# Tuning a minibinder against a Streptomyces FERM domain-containing protein

The target was a FERM domain-containing protein from Streptomyces, possibly just one domain of it: MGVEPEFAGETRRTIDLVAVTGEDLKFSYDAVGQSVAVRWCTRSGKVVLNLFREGAILLRVQERDGETQLVVEFETRDTVGELRLKVFPEVSLTETSLFS

The starting design was a 79-residue minibinder: SLEDIAKKLKEELGDNTDVDISIGDDGRLIIDITVDNPDGSTMKFEFEMEYDLNASEEELYEKVLSFVKTFFKSLIPNQ

Here is the predicted structure of the unmutated complex.
């Protein structure tokens, strides 16, 4: 179904990654609100992953050895973290965080 | 030159962008893009890709543009 609140907003931008992965993968960020969202669905429409994170300070896009990853760095008052989303050749997600 | 490629990329992305292209310590190509929003906020994006030393300048620009536009096209307000 169309646009979810995490993927709609005046300052929110959405990247449709279907062409890269062959699956329904959406990534969004809001530079003002410093947040990111990921929604990953199978071709049949089953939701595999639906996440939202705040404290995003940097978005990197890395291409290495035929793989493409989105890396988001997070920093809040109490945490420092990283979300690493591989989008090609297959979708996978790794997230780390450290409390201070 | 990388400066010429950055200039072409800036022209393609719009006047509200600043583009810097460099080579990292590991020899990879790093494209830094800063977008100035109308409300005074900025967005920073960094693209890192393999640097093919055998590619012509035209080939390199086409790869850089293709890579950036996959992710950046939907990030530009008037796209």
């Amino acid at each position: 179904m169309g646009v979810e609140p995490e993927f709609a907003g005046e300052t929110r931008r959405t990247i449709d990654l279907v062409a890269v992965t062959g699956e329904d993968l959406k990534f969004s960020y809001d530079a003002v609100g410093q947040s990111v969202a990921v929604r990953w669905c199978t071709r049949s429409g089953k939701v595999v992953l639906n996440l939202f994170r705040e404290g995003a300070i940097l978005l990197r896009v890395q291409e290495r050895d035929g793989e493409t990853q989105l890396v988001v760095e997070f920093e809040t008052r109490d945490t420092v973290g990283e979300l690493r989303l591989k989008v090609f050749p297959e979708v996978s997600l790794t997230e780390t965080s450290l409390f201070s | 030159s990388l400066e010429d490629i950055a200039k072409k990329l800036k022209e393609e992305l719009g006047d509200n962008t600043d583009v810097d292209i460099s080579i990292g310590d590991d020899g990879r190509l790093i494209i830094d893009i800063t977008v100035d929003n109308p409300d005074g906020s900025t967005m920073k994006f960094e693209f890192e890709m393999e640097y093919d030393l055998n590619a012509s300048e035209e080939e390199l620009y086409e790869k850089v543009l293709s890579f950036v536009k996959t992710f950046f096209k939907s990030l530009i307000p008037n796209q």

The site centred on the target strand running from I57 to R64. The binder's third strand lay alongside it, with E46 and E48 making backbone hydrogen bonds to target L59, V61 and E63. The binder's second helix set F67, F71 and L75 against a largely hydrophobic surface that included target I15, L17, Y29, V61 and L70, while binder D26 and R28 met target R64.

All the structures here, and every gain, loss or tie, were estimated by computation rather than measured. Each variant was made from the current lead, initially the starting design, and every swap refers to a binder residue.

## The paired strand and its surroundings

The first variant was T42→I/E50→N, at either end of the binder's third strand. T42 had no steady target contact, and E50 only grazed target E63 and D65. With these swaps, the complex was predicted to form about as readily as before. I42 brushed target A31 and N50 brushed target E63, so both positions stayed peripheral. Binder K44 and L75 lost their packing on target L58 and Y29, respectively, at no apparent cost.

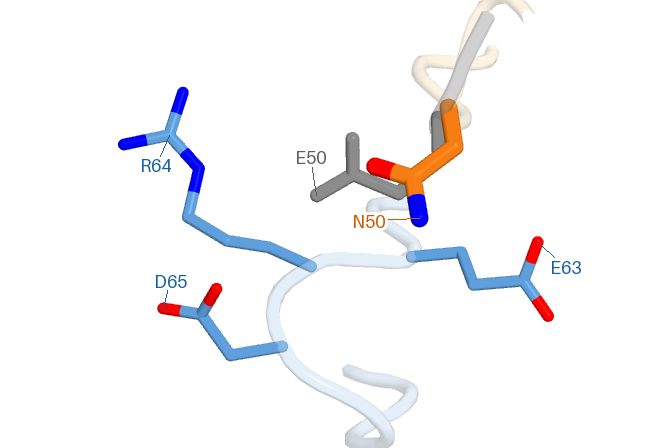
E50→N near target E63, R64 and D65, with the old side chain in gray, the new one in orange and target residues in blue. Here and below, any dashes link polar atoms that lie close in one sampled model; only those that persist from model to model count as bonds in the text.

Next came E48→D/L75→I. Besides its backbone pairing, E48 had packed against and hydrogen-bonded to target Q62, while L75 rested on target I15 and Y29. The swaps left an equally good predicted binder. D48 kept the pairing and traded the Q62 hydrogen bond for a salt bridge to target R64. I75 held the same partners and added a backbone hydrogen bond to Y29. Both swaps conserved the local chemistry, which probably explains the tie.

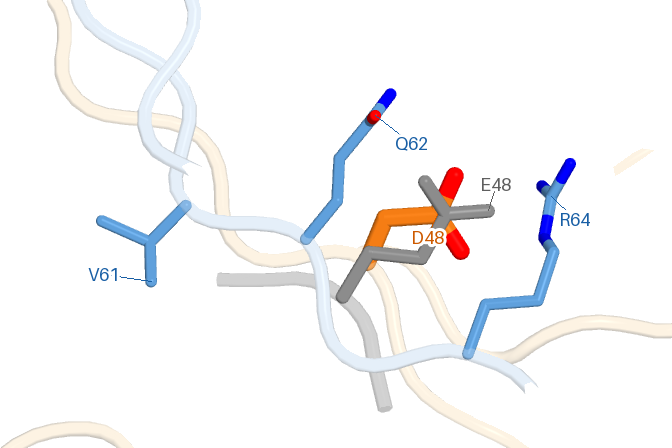
E48→D beside target V61, Q62 and R64.

D26→E/L75→M altered the loop residue that formed a salt bridge with target R64, along with the leucine on target I15 and Y29. This variant was computed to be affinity-preserving. Neither E26 nor M75 kept a steady target contact, suggesting that those interactions contributed little in this pose.

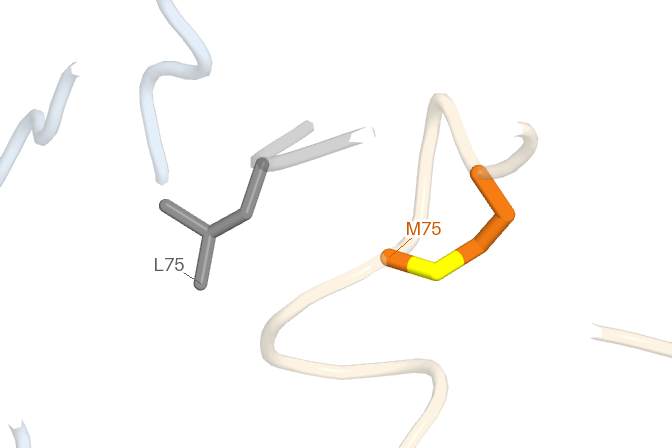
L75→M, with the old binder laid onto the new pose and no target residue close enough to draw.

## The surface around target V61

E48→Y/F71→D replaced the glutamate on target Q62 and the phenylalanine nestled among target L17, V61, T68 and L70. The resulting complex was predicted to form less readily. The pose shifted: Y48 lay against target R60 and Q62 without the backbone pairing, and D71 only skimmed target I15. New contacts from binder I76 and P77 to target V20 and F88 did not compensate. A carboxylate likely suited that greasy patch poorly, though the lost pairing could also have mattered.

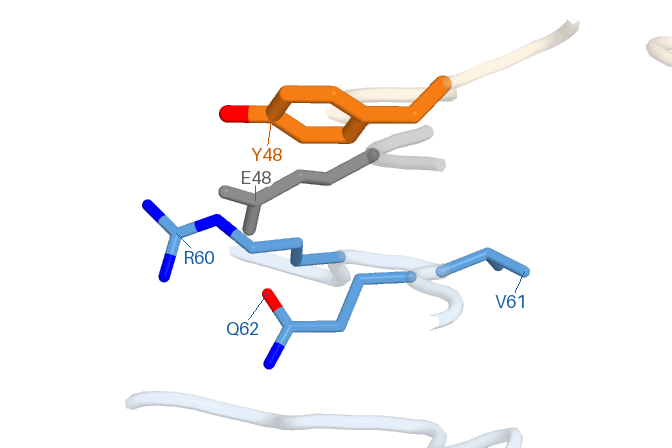
E48→Y beside target R60, V61 and Q62.

E48→R/F71→Y changed the same residues, one on target Q62 and one in the hydrophobic patch. It left the design a weaker binder in the model. R48 retained the backbone pairing but lost the Q62 hydrogen bond, and Y71 kept target V61 and T68 while losing L17 and L70. The hydroxyl may have been awkward to bury, or the arginine unwelcome near target R60 and R64.

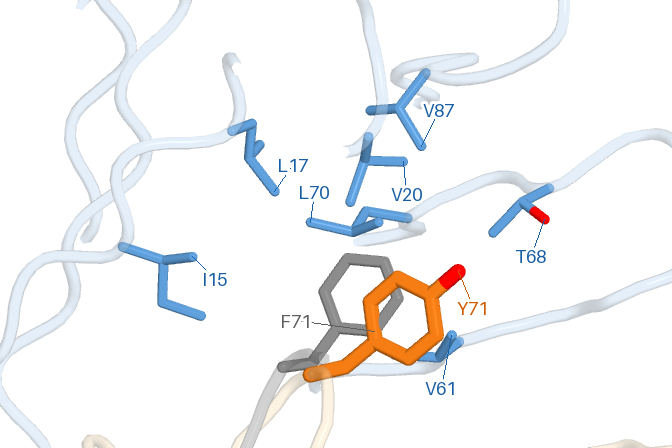
F71→Y among target I15, L17, V20, V61, T68, L70 and V87.

In E46→W/F71→V, the phenylalanine in that patch was swapped together with E46, which had paired with target L59 and V61 and leaned on R60. The variant was predicted to be affinity-lowering. No reliable bound arrangement emerged, so there were no new contacts to interpret. Valine may have been too small for the patch, or tryptophan a poor neighbour for R60.

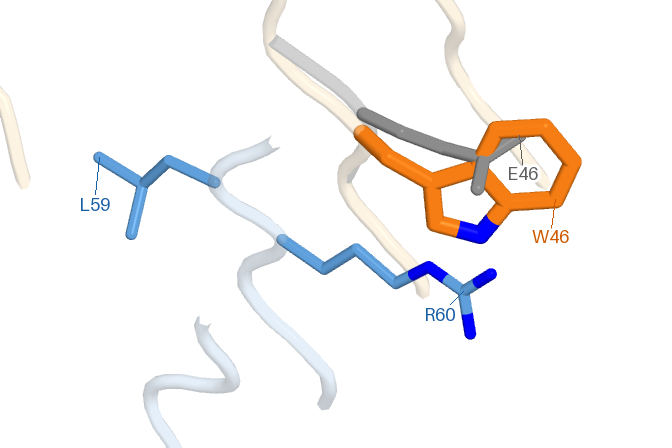
E46→W with target L59 and R60.

E46→D/F47→Y shortened the acid beside target R60 and added a hydroxyl to the ring resting on target V61. After these swaps, the complex was expected to form less readily. Yet D46 kept its pairing and gained a salt bridge to R60, and Y47 still lay on V61. Binder D26 and K44 lost their contacts with target R64 and L58, but each loss had been tolerated before. The contacts did not clearly explain this result.

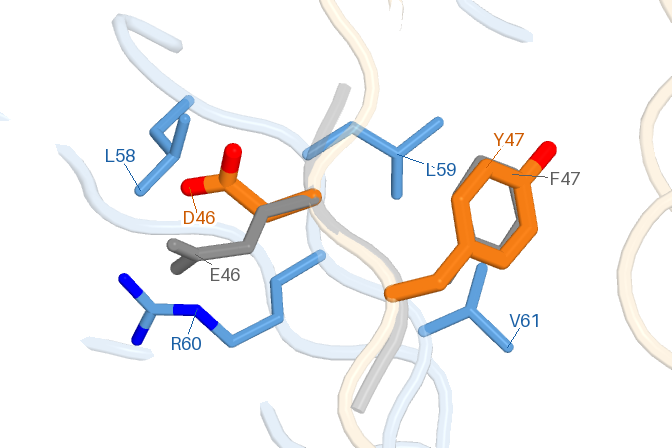
E46→D/F47→Y along target L58, L59, R60 and V61.

K44→M/F67→W involved a strand lysine lying against target L58 and a helix phenylalanine covering target V61 and E63. Predicted binding was left about equally strong. M44 stayed on L58 and made backbone hydrogen bonds with target I57 and L59, W67 kept the old ring's partners, and binder E48 gained a salt bridge to target R60. There was apparently room for the larger ring, but the added contacts brought no net benefit.

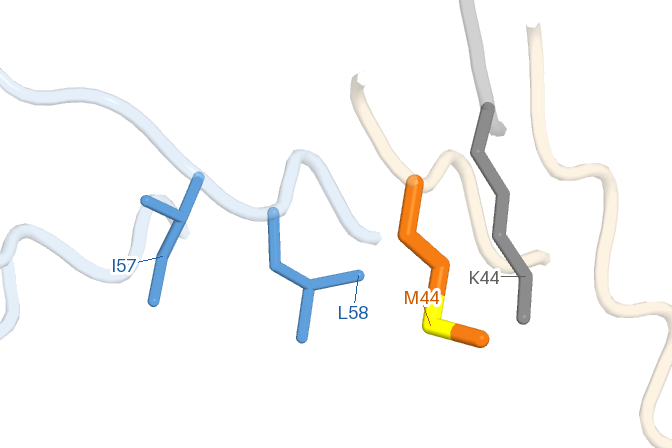
K44→M next to target I57 and L58.

## Along the strand to target E63 and R64

For M49→K/S66→T, there was little contact to begin with: M49 grazed target E63, and S66 in the helix had no consistent partner. The variant was modelled as affinity-preserving. K49 formed a salt bridge with E63, and binder E50 hydrogen-bonded to the backbone of target D65. Such polar contacts compete with water, which may be why they added so little.

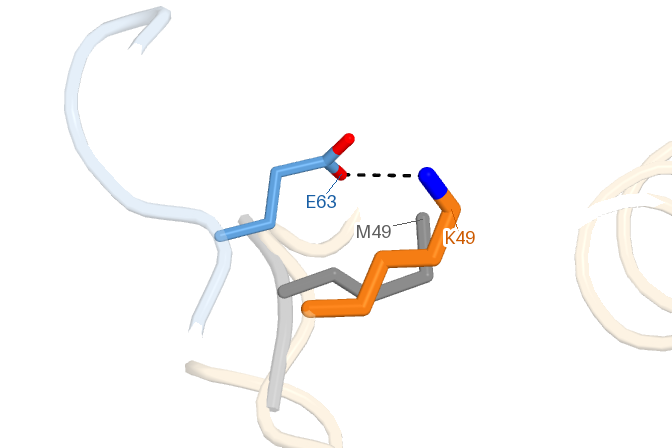
M49→K beside target E63.

R28→Y/E48→K came next. R28, on the binder's second strand, had hydrogen-bonded to the backbone of target E63 and lain against the like-charged R64, while E48 held the strand pairing and target Q62. The swaps produced a weaker predicted binder, and its pose could not be placed with confidence. Lysine near target R60 and R64 was a plausible cause, consistent with the earlier E48→R variant, although neither charge reversal was tested alone.

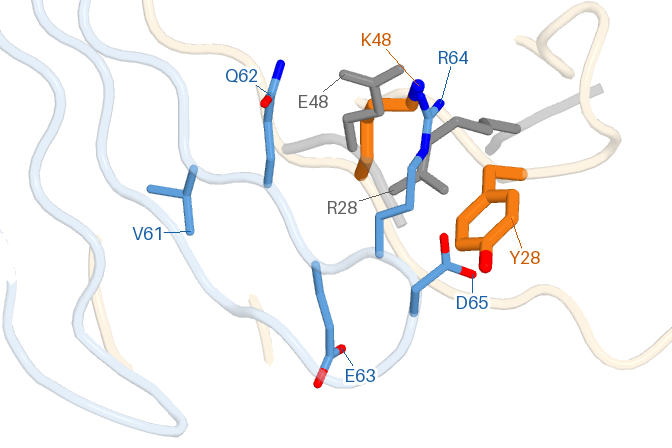
R28→Y/E48→K with target V61, Q62, E63, R64 and D65.

F45→P/E48→A removed a ring that contacted target Y29 and L59 and trimmed the glutamate on target Q62. The calculation classed it as affinity-preserving. P45 hardly reached L59, but A48 kept the backbone pairing, so position 48 apparently did not require an acid. New contacts from binder N37 and M43 to target R13, and from binder E50 to target E63, may have offset the missing ring.

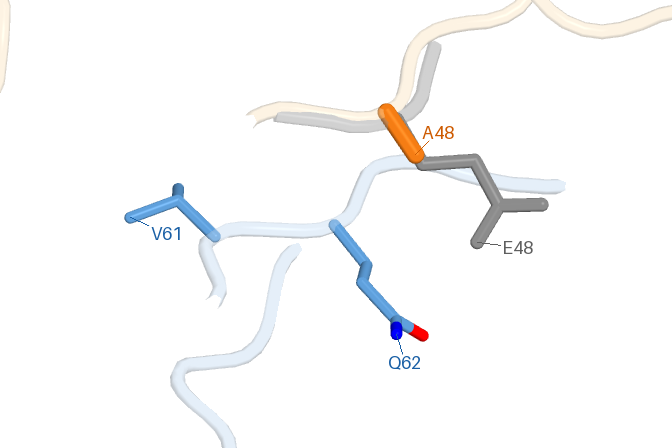
E48→A beside target V61 and Q62.

D26→K/F47→M reversed the charge that paired with target R64 and replaced the strand's ring on target V61. The complex was predicted to form about as readily as the current lead's. K26 had no lasting contact, and M47 only brushed V61. Several other contacts lapsed, while binder E50 picked up target R64 and D65 and binder F71 reached target V87, so gains and losses may have cancelled.

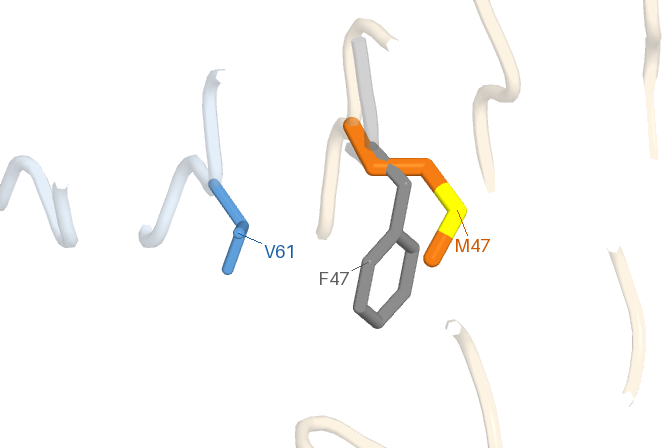
F47→M next to target V61.

## The target's I15 patch and A31 loop

S74→H/L75→F sat near the end of the binder's second helix, where S74 skimmed target R13, T14 and I15, and L75 rested on I15 and Y29. It left an equally good binder by prediction. H74 settled against I15, and F75 spread across target I15, F27, Y29 and L59. The contacts did not reveal why the broader packing gave no advantage. The starting design remained the current lead.

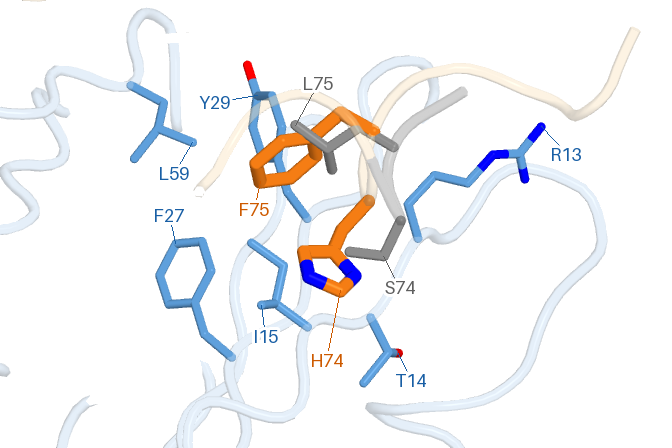
S74→H/L75→F with target R13, T14, I15, F27, Y29 and L59.

S41→W/T70→P changed a strand serine that just reached target V32 and a helix threonine with no steady target contact. This variant was predicted to be strongly affinity-enhancing, and it became the current lead. The pose shifted, with W41 against target V32 and Q34 and P70 lightly touching target I15. Binder M43 gained backbone pairing with target A31 and packing on A56 and I57. Tryptophan may have anchored the strand, or proline, which tends to bend helices, may have reseated the binder. The variant could not separate the two effects.

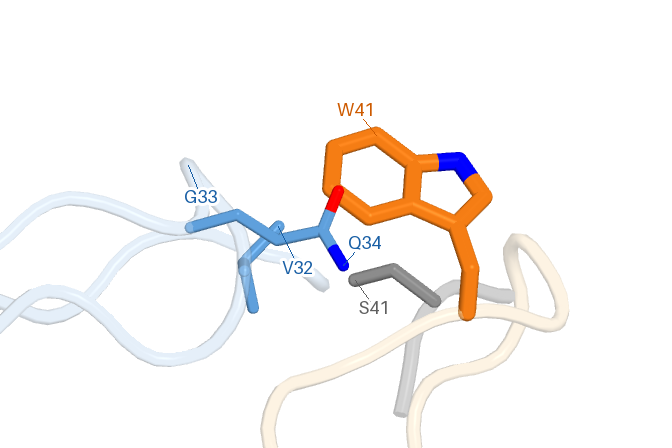
S41→W near target V32, G33 and Q34, with the old binder laid onto the new pose.

E46→R/F71→A was made on that new lead, in which E46 paired with target L59 and V61. F71 now contacted target I15, L59, V61 and L70 and made a backbone hydrogen bond to target Y29. With these swaps, the complex was predicted to form far less readily, and no trustworthy pose remained. Alanine probably left the hydrophobic patch unfilled, while arginine may have repelled target R60.

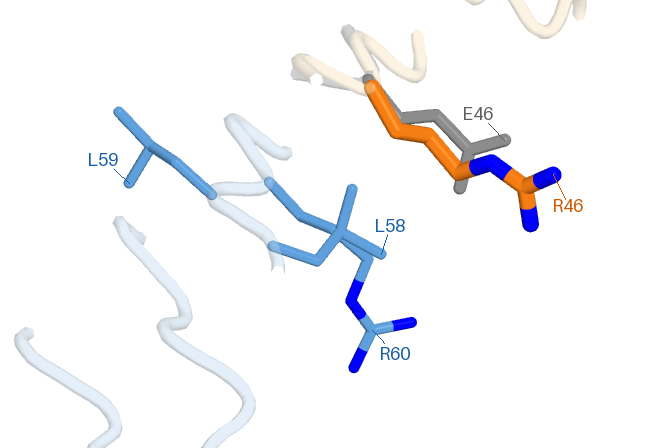
E46→R with target L58, L59 and R60.

W41→S/K44→P took the tryptophan off target V32 and Q34 and replaced a lysine whose backbone now paired with target I57 and L59. It left a weaker modelled binder. In a shifted pose, S41 only grazed target A31 and V32, and binder M43 lost its pairing with A31. P44 lay on target L58 and kept the bond to L59, but not to I57. Proline has no backbone NH to donate, which could explain that loss.

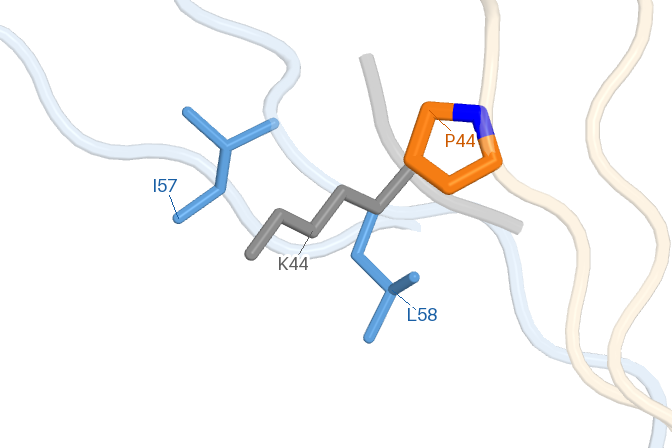
K44→P beside target I57 and L58.

M43→N/L75→E put polar side chains at two hydrophobic positions. M43 had been surrounded by target Y29, A31, Q34, A56 and I57, whereas L75 in this lead merely brushed target R13. The variant was computed to be affinity-lowering. N43 held only A31, E75 had no steady partner, and binder K44 lost its pairing with I57. The loss of methionine's broad nonpolar contact seemed the likelier cause, though the glutamate could have contributed.

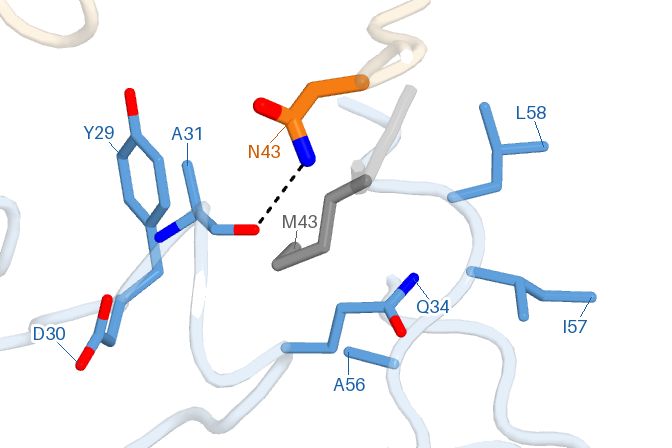
M43→N among target Y29, A31, Q34, A56 and I57.

W41→S/I76→V again removed the tryptophan from target V32 and Q34, this time alongside a loop isoleucine with no stable target contact. The swaps left a stronger predicted binder, which became the current lead. The pose moved again: S41 sat against target A31 and V32, and V76 grazed target R13. Binder S74 and L75 closed onto target I15, with L75 also reaching F27, while binder M43 gave up its A31 pairing and its contacts with A56 and I57.

Better helix packing may have outweighed those losses. Tryptophan was evidently dispensable here, which hinted that the retained P70 mattered in the earlier gain and that P44 had been the liability in W41→S/K44→P.

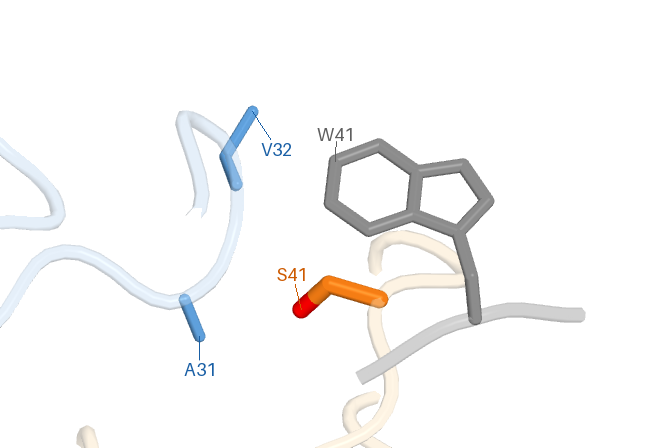
W41→S near target A31 and V32, with the old binder laid onto the new pose.

## The flanks at target R64 and R13

R28→Y/K73→Y was built on the lead carrying P70 and V76. R28 lay against the like-charged target R64, and K73 in the helix made a backbone hydrogen bond to target R13. The complex was predicted to form more readily, and this variant took over as the current lead. Y28 packed against R64 and hydrogen-bonded to target D65, while Y73 had no steady target contact.

Replacing charge repulsion with an aromatic ring against arginine was a plausible reason, though an indirect effect of Y73 could not be excluded. R28→Y had also appeared in a losing variant with E48→K, so the accompanying swap or the different pose probably mattered.

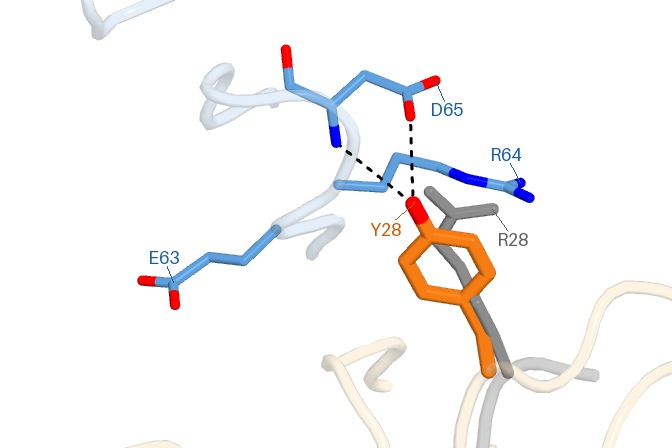
R28→Y beside target E63, R64 and D65.

## What the target wants at the interface

That last variant was the best overall, with far better predicted binding than the start. It carried R28→Y/T70→P/K73→Y/I76→V, with position 41 back to serine.

Its sequence was: SLEDIAKKLKEELGDNTDVDISIGDDGYLIIDITVDNPDGSTMKFEFEMEYDLNASEEELYEKVLSFVKPFFYSLVPNQ

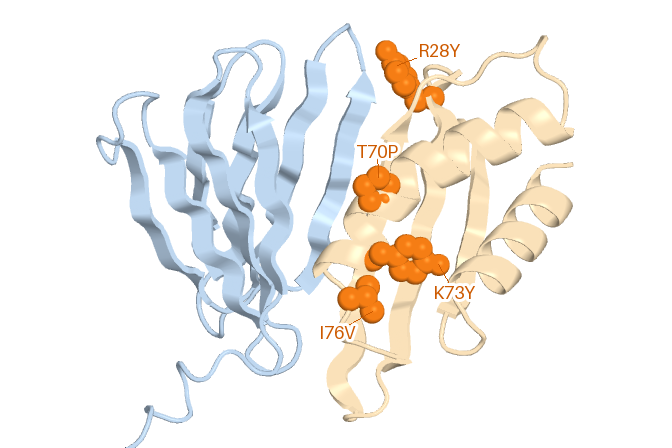
The whole final complex, with the target in pale blue, the binder in pale orange and the side chains that differ from the start as orange spheres.

The predictions favored a binder strand that pairs with the target's backbone. In the confidently modelled final interface, binder K44, E46 and E48 ran along target L59, V61 and E63, and the glutamates formed salt bridges with target R60 and R64. Glutamate was the safest choice at binder position 46, while 48 also accepted aspartate or alanine.

Beside the strand, they favored hydrophobic cover: binder M43 on target Y29 and A31, binder F47 and F67 on target V61, and binder F71 on target I15, V61 and L70. Every variant that replaced F71 fared worse, although each also changed a strand glutamate. Binder positions 45 and 75 were more forgiving. The best design combined this core with P70 and V76, a helix seated against target I15, and a neutral aromatic at position 28 against target R64, but none of its swaps was tested alone.

With the same caution, the predictions argued against small or polar residues at binder position 71, positive charges at 46 or 48, proline at 44 and a short polar side chain at 43. Extra salt bridges or bulk often made no difference, and each predicted gain came with the central strand pairing and F71 still in place.